Client: A tryptophan, with its broad aromatic ring, stands out on a helix of my target, a hemerythrin HHE cation binding domain-containing protein from Micromonospora. The target sequence is: MVTHPIQQPTTVLRRALAAPGPGWREQLIVQLGPVRRGFTEHVRVTEGPSGRYAAVLRTAPRLHRGVHLLVGEHTAIVGALAALQHAAGLASVSAEELREQTGNLLRALDRHRRRGADLLWEAYQADLGGED

My starting design, a helical minibinder of 88 residues, is: SDEEEDEARNVRLYKKIVFYMKLFVEEAADADAETFKDMIENEKKDFEDILAEMRGNPEFKKQHKEMVDYFLKEMRLALKAKEAEEAA

Consultant: That tryptophan is the target's W121, in a site that also holds several arginines. Every structure and binding outcome here is a computed prediction, and none is measured.

Client: Say whether E34->N, N42->M and I50->Q, made together in the binder's second helix, raise predicted binding.

Consultant: They don't; they lower it sharply. In the starting design, E34 forms a salt bridge with the target's R15, N42 hydrogen-bonds to its Q7, and I50 makes no consistent contact. The variant can't be placed reliably on the target, and no single substitution can be blamed. The start remains the running best.

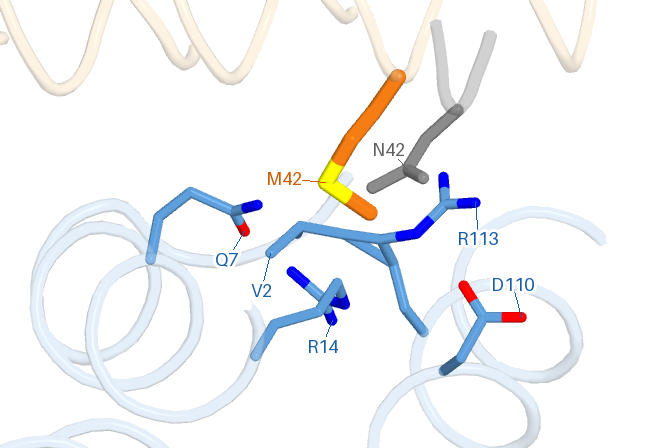
N42->M near the target's Q7, D110 and R113, with the old side chain gray, the new one orange and target residues blue. The close-ups each come from a single predicted structure, whose polar contacts are dashed; only those that persist from model to model count as bonds in the text.

Client: Does E26->R, in the first helix, strengthen the binder's hold?

Consultant: No, predicted binding gets weaker. Neither side chain touches the target consistently, so contacts don't explain it. Reversing the charge may be unfavorable near an arginine-rich surface.

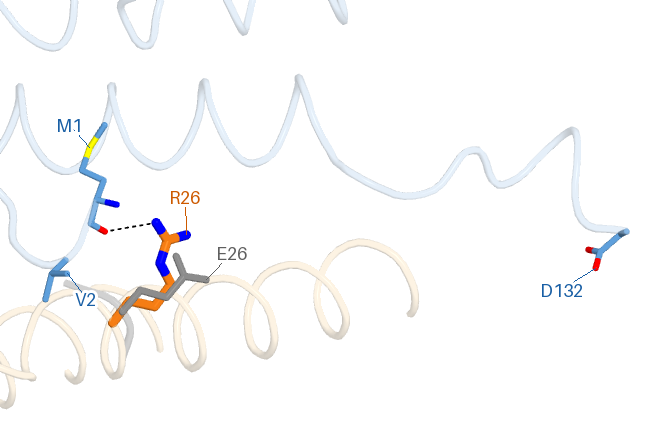
E26->R with the target's M1, V2 and D132.

Client: Should K16->Y, E27->R and D49->S be considered a gain-of-binding variant?

Consultant: No, it is predicted to lose binding. The original residues each form a salt bridge: K16 with the target's D118, E27 with its R52, and D49 with its R114. No dependable arrangement emerges for the variant. Removing those charge pairs is a plausible cause, though their shares are unknown.

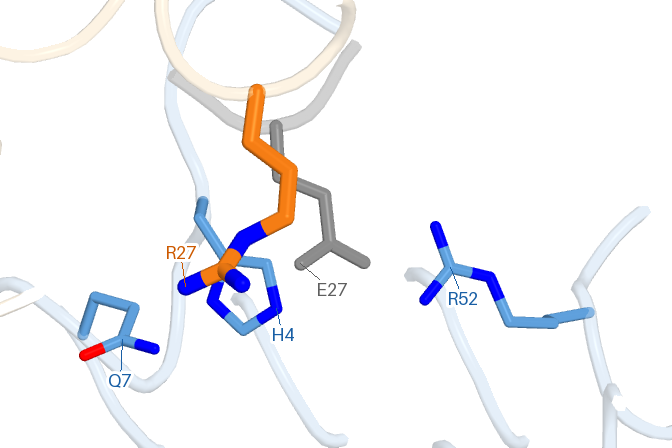
E27->R, overlaid on the earlier pose, with the target's H4, Q7 and R52.

Client: Could F19->L, in the first helix, boost affinity?

Consultant: No, it likely reduces it a great deal. The binder's F19 rests against the target's L120 and W121, and with leucine the modelled complex becomes uncertain. Leucine is still hydrophobic, so I infer that this patch needs the size or flat face of the ring.

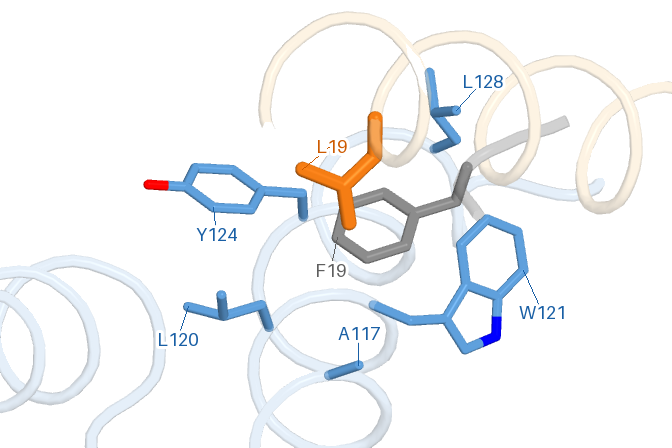
F19->L with the target's L120, W121 and Y124.

Client: Would K15->A, one helical turn away, leave the binder binding any differently?

Consultant: Yes, far more weakly, by the prediction. The binder's K15 lies against the target's W121, while the alanine variant finds no trustworthy placement. A lysine's long carbon chain can cover an aromatic ring, and alanine is probably too short.

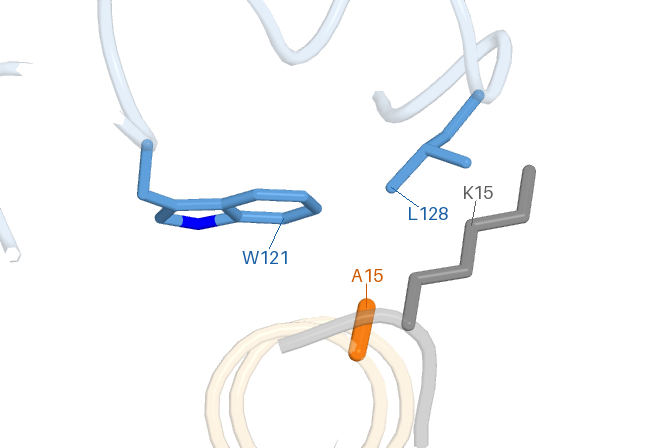
K15->A with the target's W121 and L128.

Client: Say whether K16->I, T35->L and M39->T raise binding.

Consultant: They don't; predicted binding falls steeply. The binder's K16 touches the target's W121 as well as pairing with D118, while T35 and M39 in the second helix sit against its Q7. Isoleucine can't form that salt bridge, but with both helices altered and no reliable complex, the cause stays open.

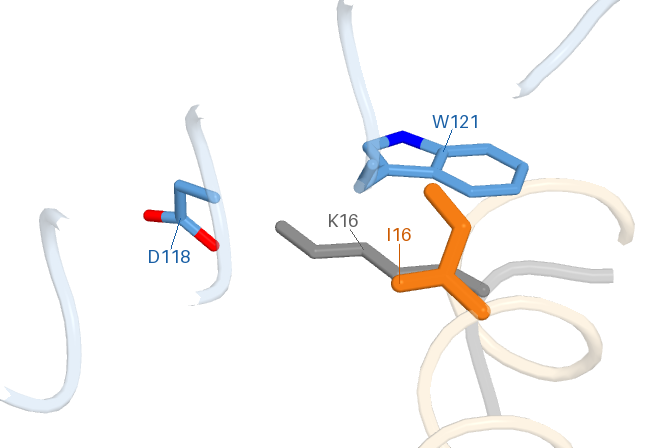
K16->I, overlaid on the earlier pose, with the target's D118 and W121.

Client: Do Y20->L, L23->M and E34->D strengthen the hold?

Consultant: No, it is predicted to get much weaker. The binder's Y20 touches the target's A117 and hydrogen-bonds to D118, L23 meets L120, and E34 pairs with R15. The variant's placement is uncertain. Losing a ring, reshaping a hydrophobic side chain or shortening an acid could each contribute.

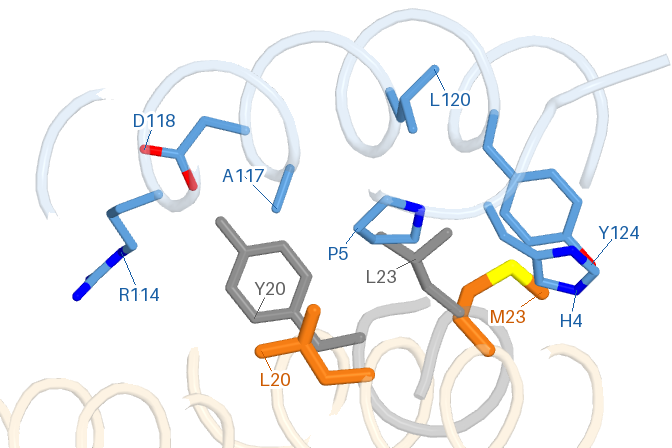
L23->M and Y20->L with the target's A117, D118 and L120.

Client: Should Y14->R, E34->N and N42->M be considered a gain-of-binding variant?

Consultant: Yes, it gains predicted binding and becomes the running best. The binder's N34 replaces the salt bridge to the target's R15 with a hydrogen bond. M42 gives up the hydrogen bond to Q7 and lies against the target's R113, whose carbon chain may suit methionine. Binder position 14 has no consistent contact before or after. None earns the credit alone, but E34->N and N42->M, which also appear in the first variant, are evidently tolerable in this company.

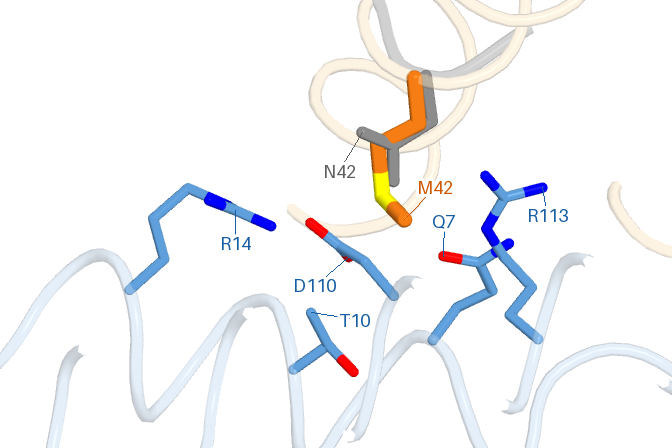
N42->M with the target's Q7, D110 and R113.

Client: Could H64->T, in the third helix, boost affinity?

Consultant: No, it likely stays level. Neither residue engages the target, which fits a neutral result. The running best keeps H64.

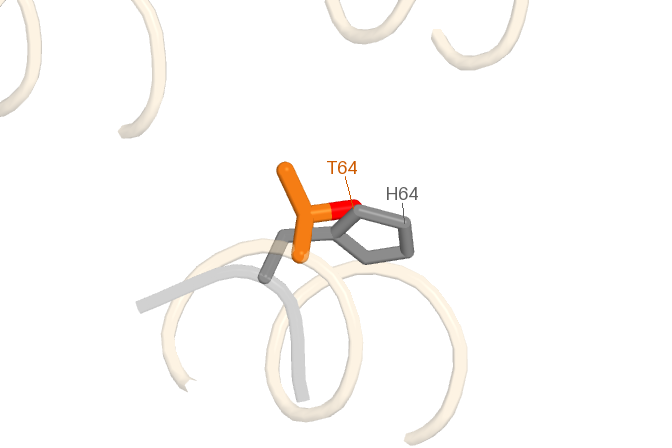
H64->T, with no target residue close enough to draw.

Client: Would I50->Q alone leave the binder binding any differently from the running best?

Consultant: Yes, more weakly in the model. Neither side chain contacts the target consistently, yet the binder's D49 loses its salt bridge to the target's R114, and M42 shifts from R113 to D110. Isoleucine may support the second helix's position, which could also bear on the first variant's loss.

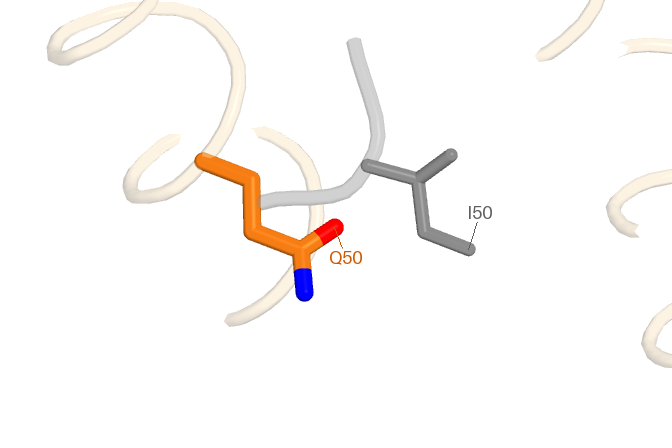
I50->Q, with the old binder overlaid on the new pose and no target residue close enough to draw.

Client: Say whether D30->N, in the first helix, raises binding.

Consultant: It doesn't; it lowers predicted binding. In the running best, D30 hydrogen-bonds to the target's T3, which asparagine only grazes. The binder's N34 also loses its hydrogen bond to the target's R15. The charged carboxylate is probably the better acceptor here.

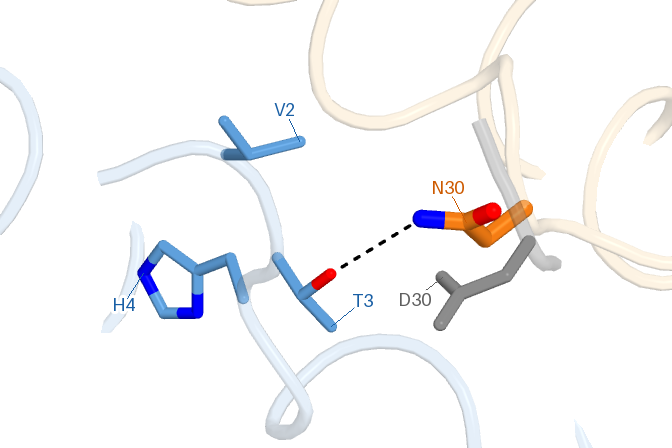
D30->N with the target's V2, T3 and H4.

Client: Does Y20->F strengthen the hold?

Consultant: Yes, it strengthens predicted binding, and this becomes the running best. Removing the hydroxyl ends the hydrogen bond to the target's D118, but the ring keeps its contact with A117 and now meets W121, while the binder's L23 slips off A117. I infer that the ring's fit matters more than the hydrogen bond, consistent with the poor showing of the variant carrying leucine here.

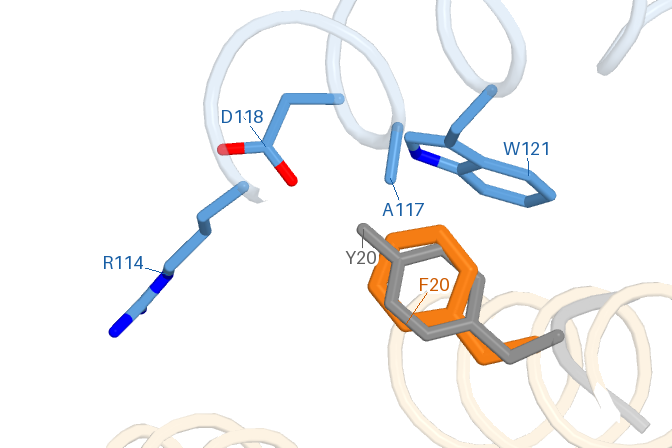
Y20->F with the target's A117, D118 and W121.

Client: Should K16->Y, F19->A and D49->L be considered a gain-of-binding variant?

Consultant: No, its predicted loss is large. The binder's F19 covers the target's L120, W121 and L128, while K16 and D49 pair with D118 and R114. The variant has no credible placement. Since even leucine serves poorly at 19, alanine is a suspect, but both salt bridges go too.

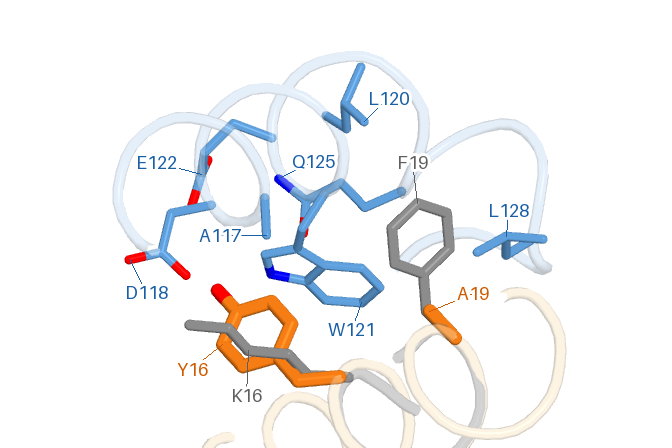
K16->Y and F19->A, overlaid on the earlier pose, with the target's D118, L120 and W121.

Client: Could E43->Y, in the second helix, boost affinity?

Consultant: Yes, it likely does, and it joins the running best. The glutamate by now only brushes the target's R113, and tyrosine just skims R113 and Q7. Elsewhere, the binder's F20 gains contact with R114 and L23 regains A117, though E27 leaves the target's H4 and K16 nears the like-charged R114. The benefit may come from how the binder settles as a whole.

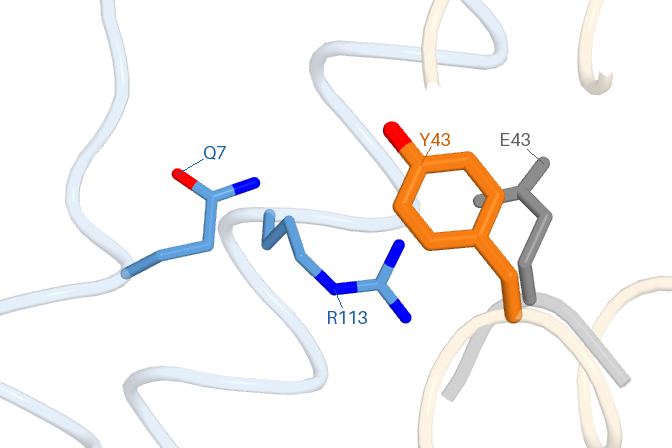
E43->Y with the target's Q7 and R113.

Client: Would T35->N leave the binder binding any differently?

Consultant: Yes, it is expected to bind more weakly. Threonine sits against the target's Q7, whereas asparagine hydrogen-bonds to its T11 instead. The new bond apparently doesn't repay the lost fit against Q7.

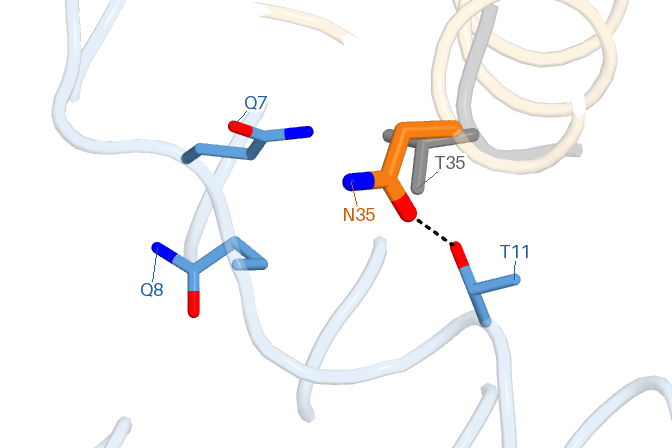
T35->N with the target's Q7, Q8 and T11.

Client: Say whether K16->R raises binding.

Consultant: It doesn't; predicted binding drops sharply. Arginine keeps the salt bridge to the target's D118, the contact with W121 and the closeness to R114, and the binder's D38 even adds contact with the target's R14. Contacts don't explain the drop, although the bulkier charged group may fit badly beside R114.

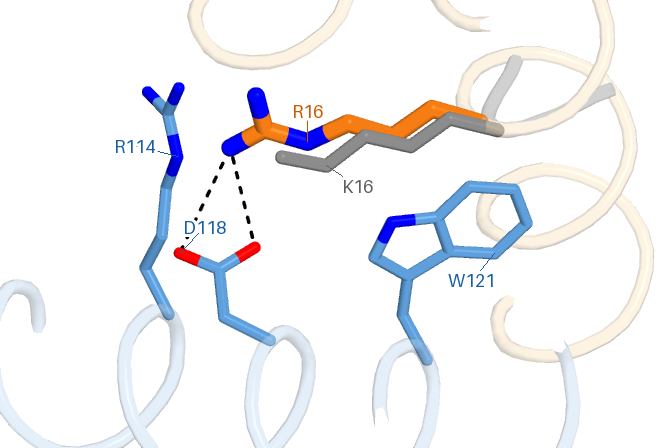
K16->R with the target's R114, D118 and W121.

Client: Does D38->T, in the second helix, strengthen the hold?

Consultant: No, computed binding gets weaker. Both residues hydrogen-bond to the target's T11, but only aspartate also nestles against it and forms a salt bridge with the target's R14. The binder's E41 takes over that pairing, seemingly without making up the difference.

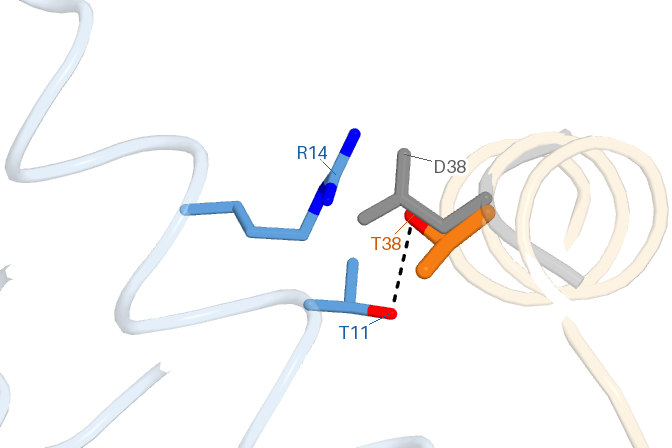
D38->T with the target's T11 and R14.

Client: Should F19->L, E27->L and M42->F be considered a gain-of-binding variant?

Consultant: No, it is predicted to lose heavily. In the running best, F19 touches the target's L120, W121 and Y124, E27 touches P5, and M42 touches R113. The variant can't be positioned with confidence. F19->L is damaging by itself in the starting design, so this says little about the other two.

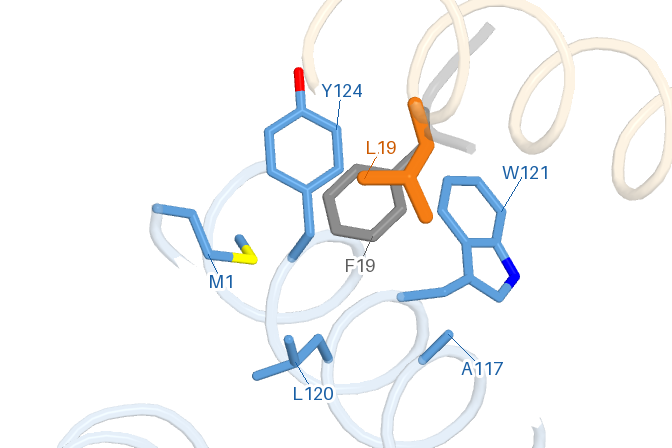
F19->L, overlaid on the earlier pose, with the target's L120, W121 and Y124.

Client: Which design is best overall?

Consultant: The one carrying Y14->R, Y20->F, E34->N, N42->M and E43->Y. It is predicted to bind far better than the start, with a confidently modelled interface. Its sequence is: SDEEEDEARNVRLRKKIVFFMKLFVEEAADADANTFKDMIEMYKKDFEDILAEMRGNPEFKKQHKEMVDYFLKEMRLALKAKEAEEAA

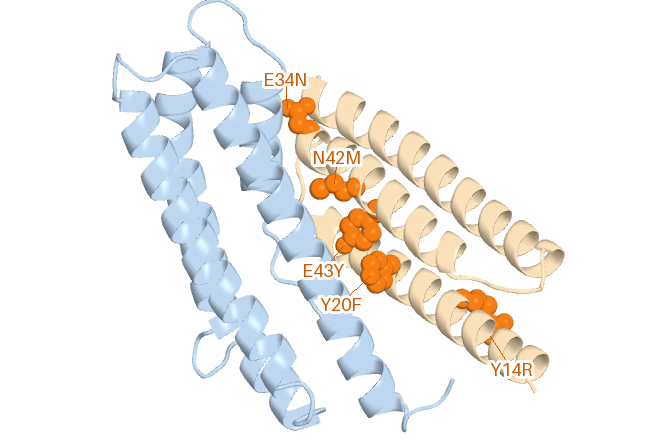
The whole final complex, with the target pale blue, the binder pale orange and side chains that differ from the start as orange spheres.

Client: So what does this target want from a binder?

Consultant: The predictions favor a first helix that covers the target's A117, L120, W121 and Y124, using phenylalanines at binder positions 19 and 20, leucine at 23, and lysines at 15 and 16. In the final model, those lysines also pair with the target's E131 and D118, and the binder's R12, never varied, pairs with E122 and D132.

On the second helix, they favor acids facing the target's arginines: D38 toward R14, D46 toward R113 and R114, and D49 toward R114, though only D38 is tested alone. T35 and M39 fit against the target's Q7, and tyrosine suits position 43. N34 and M42 meet the target's R15 and R113, with support only as part of a combination.

They disfavor shrinking the binder's F19 or K15, removing the charge of D30 or D38, and putting asparagine at 35. Even a conservative swap such as K16->R can cost predicted binding, as can E26->R and I50->Q at positions with no consistent contact with the target.